# Fitting a nanobody to a bacterial response regulator

This site on a bacterial response regulator mixes nonpolar side chains with charged ones, across helices, strands and loops. A binder has to cover the greasy patches without leaving the polar groups between them short of partners. Here the binder was a nanobody of 115 residues.

Target sequence: MANLLVIDDEESIRFSFSKFLTAEGHKVLTAKDYREALTRMDEAEFELILADIFLGDGWGIDILREVMRRNLKTRVIIMTAYPSAETLQDSFRMHAVDYLVKPLKQDGLIHSVNKALQI

Starting nanobody: QVQLVESGGALVQPGGSLRLSCAASGFTSKNYLMRWYRQAPGKEREWVAGMLGDGDRTSYEDSVKGRFTISRDDARNTVYLQMNSLKPEDTAVYYCNVLSVLDYWGQGTQVTVSS

Predicted starting complex, target first:
């Protein structure tokens, strides 16, 4: 059981990921953009955040920076449909625990979350 | 118990090479994002190199790109850092890590590049 935040601008992603992870026994909140993600982070603590890299009003990498700035223990997985050398480097530099290329199937999502929480 | 043990650090001259090893136990390292950090005296620990669990994608801090190479031997559950063209500014204690959420640091291995 963990508190999870899923940040993605696509409603279908937020819905399906929330459904899959809740079925695994987690408490899942969602955010559609960077501003909403900050509001969620102000209101609750999360063991793991899954953040899409492109959020319309900001960048998923900025979530990593915010976790560092607040000195949180929260682990962050970066997700992207458009992997690049630059975003991978930024993810490593900002200490993301994983970097996943979308699309993700249910089993792949659950596996990645379990890895990120298990250690 | 998850354990990471770094080795291979030594004193070398500028321009020299070393290969560092990170032996993992208590988990299968190929399933995880693995990375190397270093910490010079009086400085914060900094990320140096990383490898995704699929083994195909690697990334490096700009100051070491082209000189350092991260690799993995799955049979030995060991991650390596090949360091070439070493410079005095590479002097640091080197650590490997899984999940950069910092509960699993070893003692590290000292690399000293001395003119």
């Amino acid at each position: 059981m963990a508190n999870l935040l899923v940040i993605d601008d696509e409603e279908s992603i937020r819905f399906s990921f929330s459904k899959f992870l809740t079925a695994e026994g987690h408490k899942v909140l969602t955010a559609k953009d960077y501003r909403e993600a900050l509001t969620r982070m102000d209101e609750a603590e999360f063991e793991l955040i899954l953040a899409d890299i492109f959020l319309g009003d900001g960048w998923g990498i900025d979530i990593l920076r915010e976790v560092m700035r607040r000195n949180l223990k929260t682990r962050v997985i970066i997700m992207t449909a458009y992997p690049s050398a630059e975003t991978l480097q930024d993810s490593f530099r900002m200490h993301a625990v994983d970097y996943l290329v979308k699309p993700l199937k249910q089993d792949g999502l659950i596996h990645s979350v379990n890895k990120a929480l298990q250690i | 118990q998850v354990q990471l043990v770094e080795s291979g650090g030594a004193l070398v001259q500028p321009g020299g090479s070393l290969r560092l090893s990170c032996a993992a136990s208590g988990f299968t390292s190929k399933n995880y994002l693995m990375r190397w950090y270093r910490q010079a005296p009086g400085k914060e620990r900094e990320w140096v190199a990383g490898m995704l669990g699929d083994g195909d994608r690697t990334s490096y801090e700009d100051s070491v790109k082209g000189r350092f190479t991260i690799s993995r031997d799955d049979a030995r559950n060991t991650v390596y850092l090949q360091m070439n063209s070493l410079k005095p500014e590479d002097t640091a204690v080197y650590y490997c890590n899984v999940l950069s959420v910092l509960d699993y640091w070893g003692q590290g291995t000292q690399v000293t590049v001395s003119s």

Residues are numbered sequentially along each chain, not by an antibody scheme. Every structure and effect was computed by comparing predicted complexes, and none was measured. Each design was built from, and compared with, the best so far, called the incumbent.

## 1. Y32F+L52F

This pair was predicted to be strongly deleterious. In CDR1, Y32 had packed against target K115 and I119, while L52 in CDR2 lay against target L88 and Y99. The substitutions removed a hydroxyl and added a bulky ring, respectively. No reliable complex emerged, and either could have been responsible.

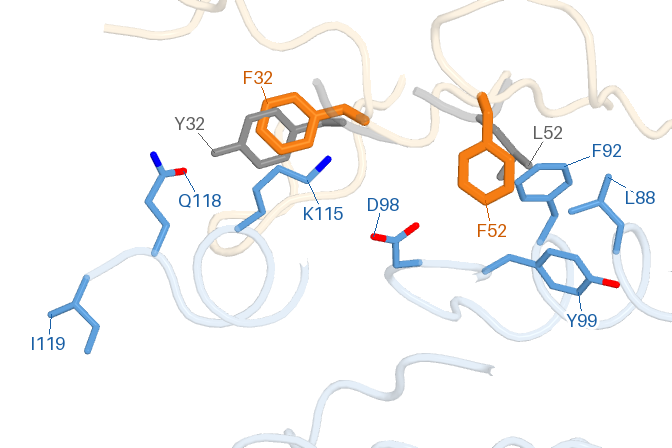
Y32F and L52F near target L88, Y99, K115 and I119, with old side chains gray, new ones orange and target residues blue. Each close-up shows one of several predicted models, with close polar atoms joined by dashes; the text goes by what most predictions agree on, which may be fewer bonds.

## 2. D103E

Lengthening this CDR3 side chain was predicted to weaken binding greatly. D103 had no steady target contact, and the variant could not be placed with confidence, so the contacts offered no explanation.

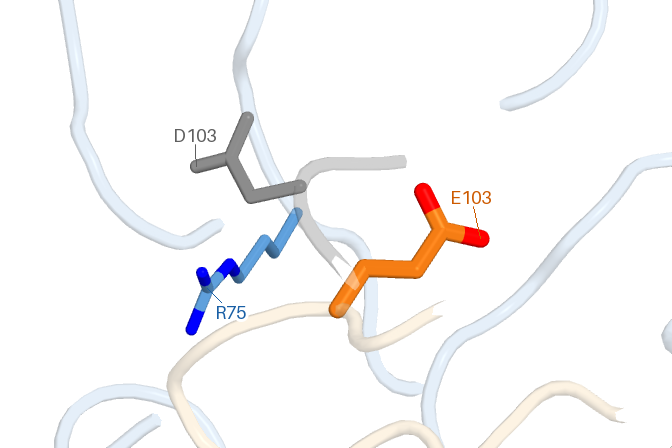
D103E near target R75, overlaid on the earlier pose.

## 3. Y32F+L99F

The predicted effect was severely deleterious. Y32 had rested on target K115 and I119, and L99 in CDR3 on target V97 and I119. Phenylalanine kept both positions hydrophobic, yet the binding mode became uncertain. Altered shape or the missing hydroxyl may have mattered.

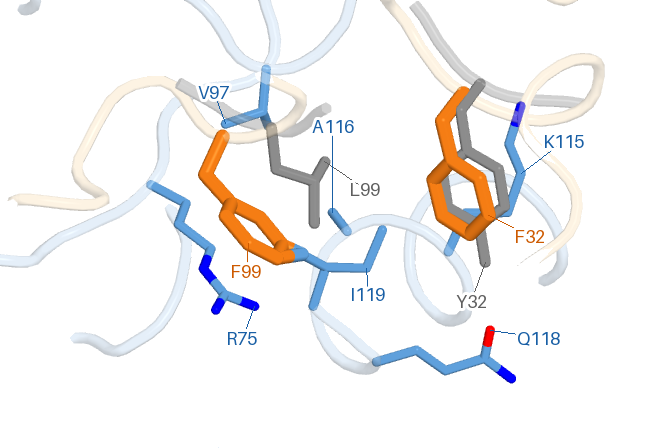
Y32F and L99F near target V97, K115 and I119.

## 4. R35Y+V101S

Binding was predicted to be much weaker with this pair. R35 in CDR1 had hydrogen-bonded to the backbone of target A96, and V101 in CDR3 had packed on target R75. Tyrosine lacks arginine's flexible, hydrogen-donating arm, and serine offers little packing surface. Without a dependable pose, their effects could not be separated.

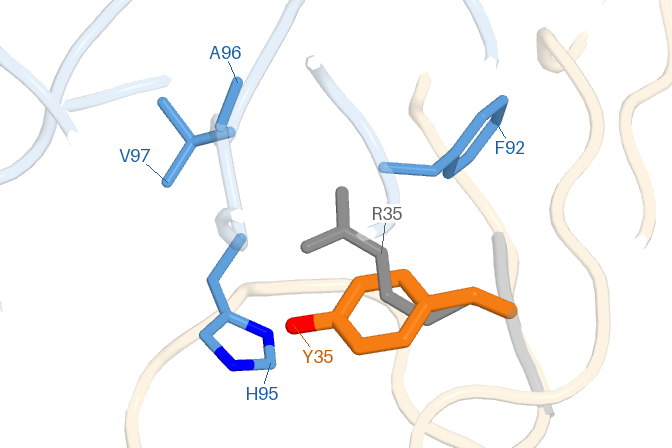
R35Y near target F92, H95, A96 and V97, overlaid on the earlier pose.

## 5. F27I

This CDR1 substitution was predicted to be highly deleterious. F27 made no consistent target contact, and the variant found no clear placement. The ring may have supported the loop's shape, although the contacts could not show this.

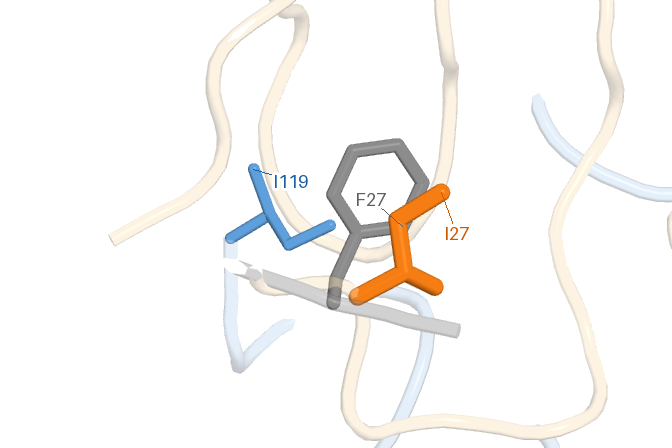
F27I near target I119, overlaid on the earlier pose.

## 6. N31M+V101R

Together these were predicted to weaken binding sharply. N31 in CDR1 had used its backbone to hydrogen-bond with target K115, and binder V101 had touched target R75. A new arginine beside that one might be repelled, but the complex was unresolved and methionine could also have contributed.

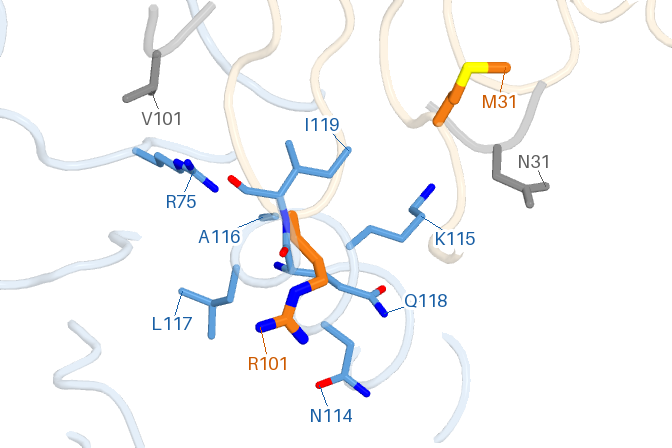
N31M and V101R near target R75, K115 and I119, overlaid on the earlier pose.

## 7. N31E

N31E was predicted to be beneficial, and this design became the incumbent. The backbone hydrogen bond to target K115 persisted, while binder R57 lost its packing on target P83. A negative charge near the lysine plausibly helped, though no salt bridge appeared in this model.

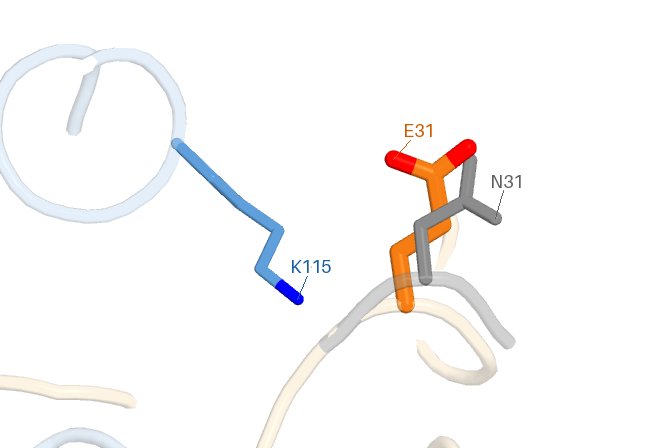
N31E beside target K115.

## 8. D103E

On the N31E background, this substitution was again predicted to be strongly deleterious. D103 now formed a salt bridge with target K73, whereas the glutamate variant had no trustworthy pose. Because the substitution had also fared poorly without that bridge, an effect on CDR3 shape seemed a more consistent guess.

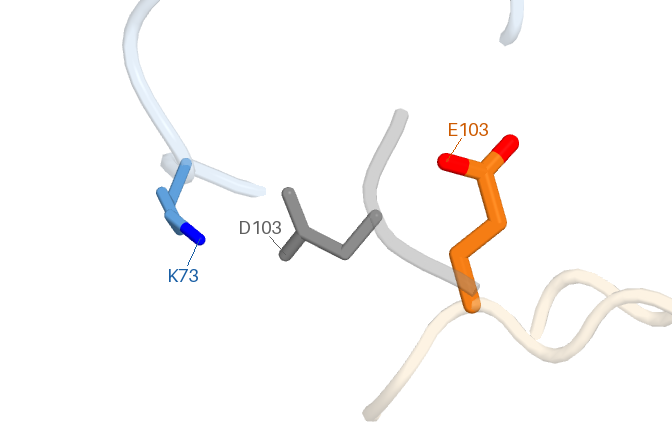
D103E near target K73, overlaid on the earlier pose.

## 9. R35S+L99V

Shortening both side chains was predicted to weaken binding substantially. S35 lost the hydrogen bond to the target A96 backbone and merely grazed target F92. Binder V99 still packed on target V97 but no longer reached I119. The nanobody shifted, and its D62 lost a hydrogen bond to target Q89. Insufficient reach at either position could have loosened the fit.

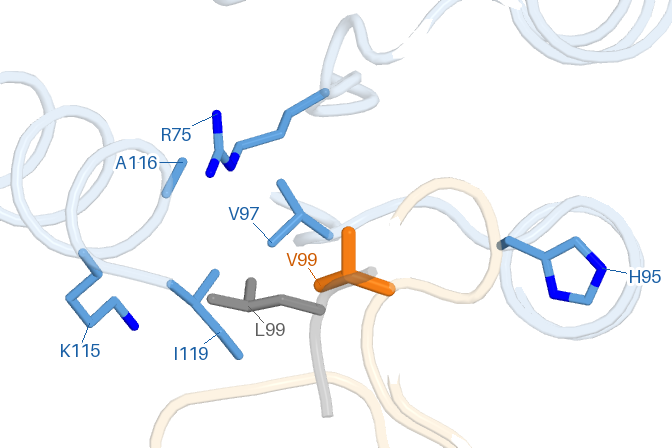
L99V near target H95, V97 and I119.

## 10. L33Y

The prediction for L33Y was markedly deleterious. This CDR1 leucine had nestled against target F92, V97 and D98, and with tyrosine no convincing complex formed. The space probably suited a compact nonpolar group better than a long, hydroxyl-tipped ring.

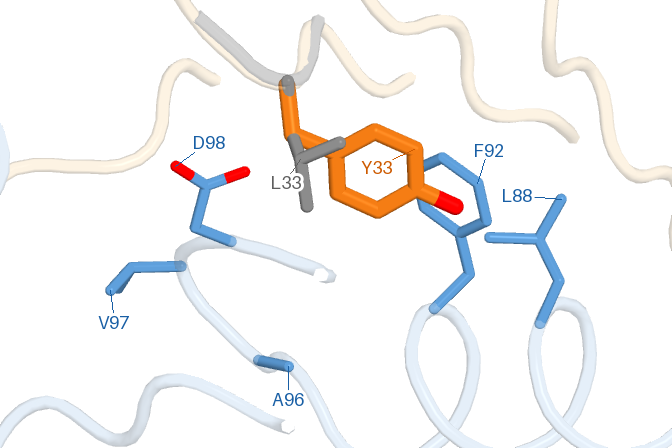
L33Y near target F92, V97 and D98, overlaid on the earlier pose.

## 11. R57H

Histidine at this CDR2 position was predicted to weaken binding greatly. R57 had only brushed target P83, L88, Y99 and V101, yet replacing it left the pose in doubt. Such light contacts did not account for so large an effect.

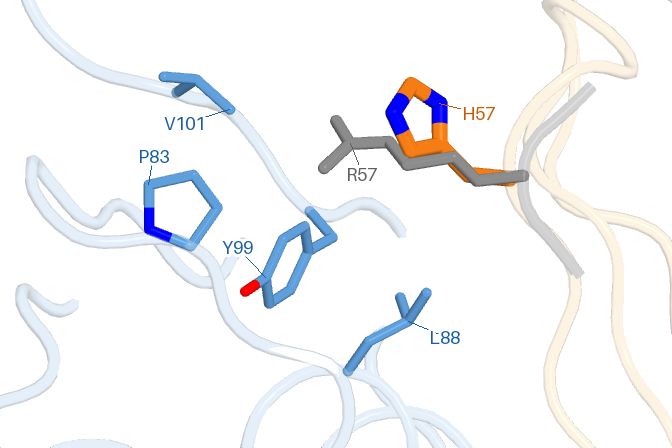
R57H near target P83, L88, Y99 and V101, overlaid on the earlier pose.

## 12. R35L

On its own, R35L was predicted to be severely deleterious. Leucine's side chain cannot donate the hydrogen bond that arginine had made to the target A96 backbone, and the variant lacked a well-defined pose. Alongside the paired tyrosine and serine designs, this suggested a need for a long, flexible donor.

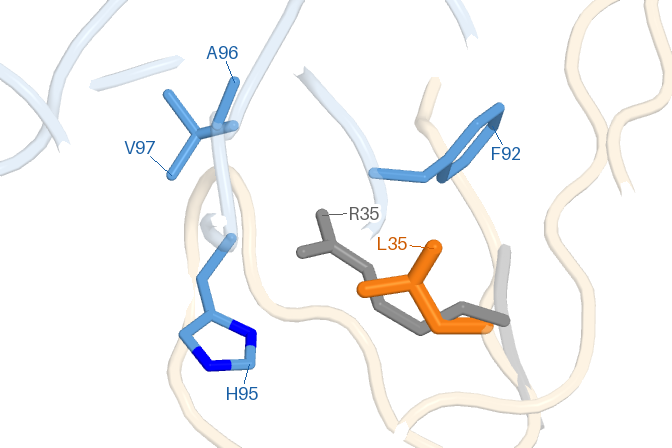
R35L near target F92, H95, A96 and V97, overlaid on the earlier pose.

## 13. L33R+L52V

This combination was predicted to make binding far weaker. L33 had packed on target F92, V97 and D98, and L52 on target L88 and Y99. Arginine might have paired with D98, but it also brought length and charge to a largely nonpolar patch. The docking was uncertain, and valine's share remained unknown.

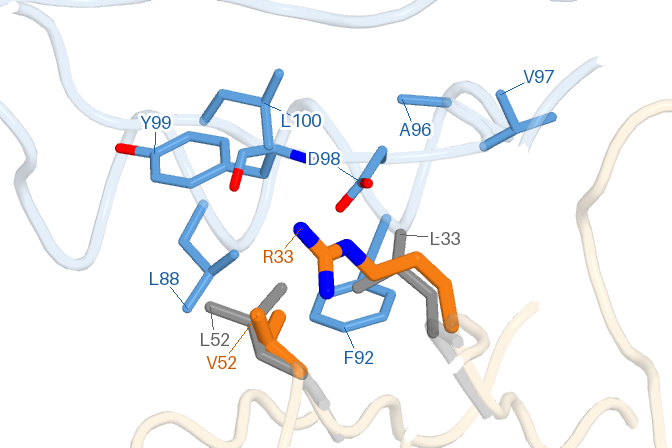
L33R and L52V near target L88, F92, V97, D98 and Y99, overlaid on the earlier pose.

## 14. S59Y+L99F

These aromatic substitutions were predicted to be strongly deleterious. S59 in CDR2 had sat against target L88 and F92, and binder L99 against target V97 and I119. Either ring could have crowded its neighbors, and no settled arrangement was found.

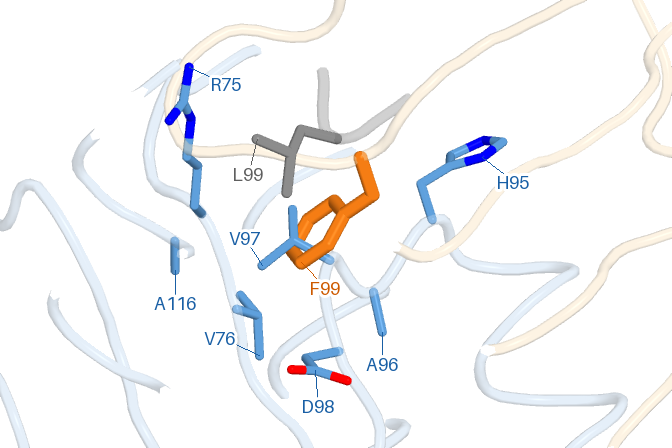
L99F near target R75, H95 and V97, overlaid on the earlier pose.

## 15. S59L

A large weakening of binding was predicted for S59L alone. Leucine seemed chemically suited to target L88 and F92, which serine had touched, but the complex lost its definition. Available room may have mattered more here than hydrophobicity.

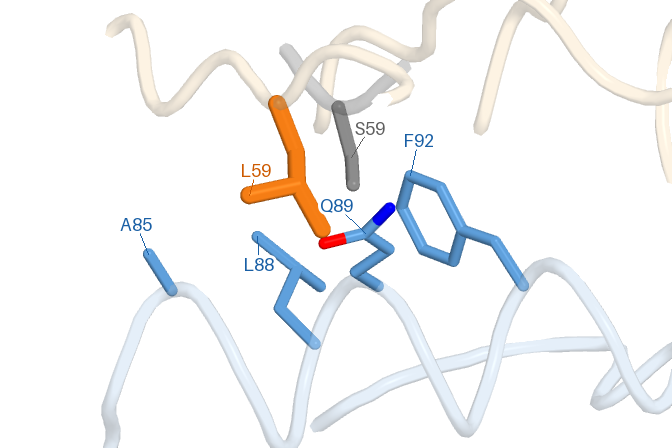
S59L near target L88, Q89 and F92.

## 16. L52T+V101I

This pair was predicted to strengthen binding greatly, and the design replaced the incumbent, keeping N31E. L52 had packed on target L88 and Y99, whereas the smaller T52 packed on target F92. Binder V101 had rested on target H95 in the previous incumbent. I101 instead packed on target L117 and I119, and its backbone hydrogen-bonded to target R75 and to the backbones of A116 and I119.

Elsewhere, binder E31 gained a salt bridge to target K115, and R35 gained hydrogen bonds to the target S91 and F92 backbones, although binder L99 lost contact with target I119. Valine has the same backbone groups as isoleucine, so the new bonds suggested that CDR3 had reseated. Neither substitution was tested alone, and the credit belonged to the pair.

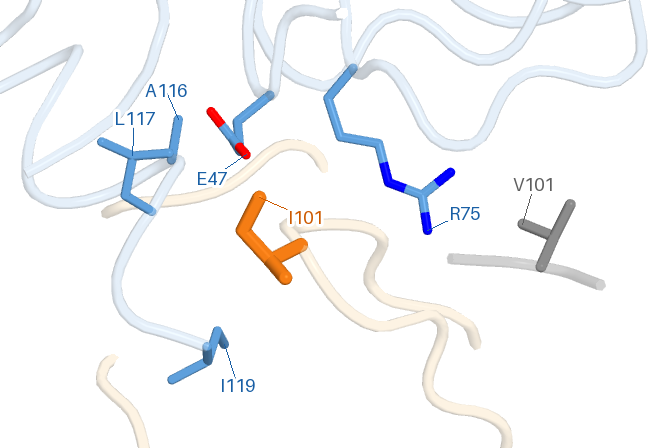
V101I near target R75, A116, L117 and I119, with the earlier binder overlaid on this design's pose.

## 17. S59R

S59R was predicted to be highly deleterious. Serine had still packed on target L88 and F92, and arginine left no credible pose. Aromatic, aliphatic and charged replacements had all been larger than serine, making crowding the simplest shared explanation.

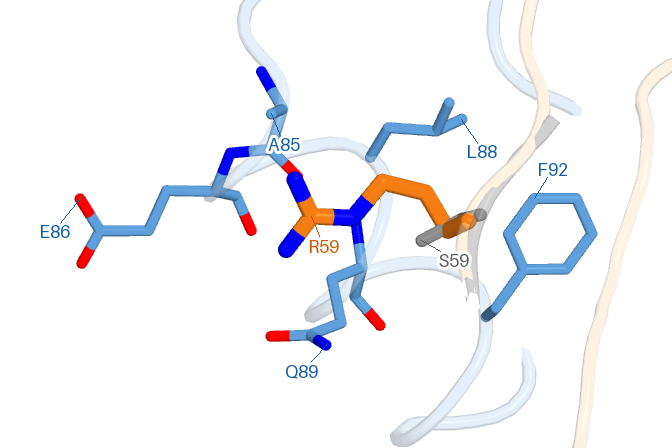
S59R near target L88, Q89 and F92, overlaid on the earlier pose.

## The resulting nanobody

The best design carried N31E+L52T+V101I. It had a confidently modelled interface and was predicted to bind far better than the starting nanobody.

Final sequence: QVQLVESGGALVQPGGSLRLSCAASGFTSKEYLMRWYRQAPGKEREWVAGMTGDGDRTSYEDSVKGRFTISRDDARNTVYLQMNSLKPEDTAVYYCNVLSILDYWGQGTQVTVSS

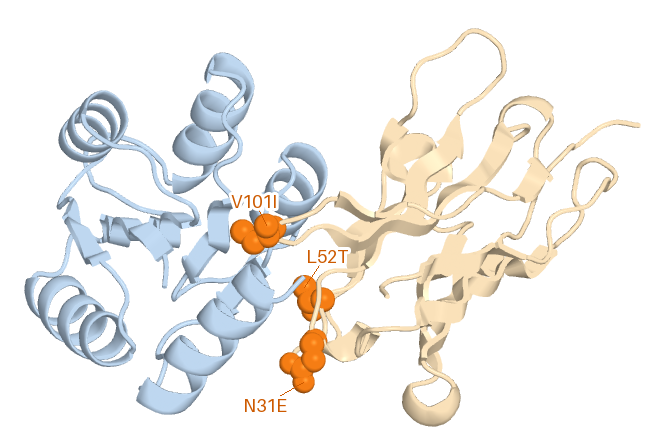
The final complex, with the target pale blue, the binder pale orange and substituted side chains as orange spheres.

## What this target wants from a binder

The predictions favored compact side chains around target F92: leucine at binder position 33, serine at 59 and, as part of a pair, threonine at 52. Framework W47 also packed there. Arginine at binder position 35 supplied hydrogen bonds to the target S91, F92 and A96 backbones, while binder Y37 hydrogen-bonded to target H95.

At the target's C-terminal end, the models favored an acidic binder residue at 31 facing K115, with binder Y32 packing alongside. They also favored aliphatic residues at binder positions 99 and 101, with the CDR3 backbone hydrogen-bonding to target R75, A116 and I119.

The predictions argued against enlarging binder residues 33 or 59 and against replacing R35. They also cautioned against treating binder F27, R57 and D103 as free positions, since even residues with little target contact proved costly to change in the models.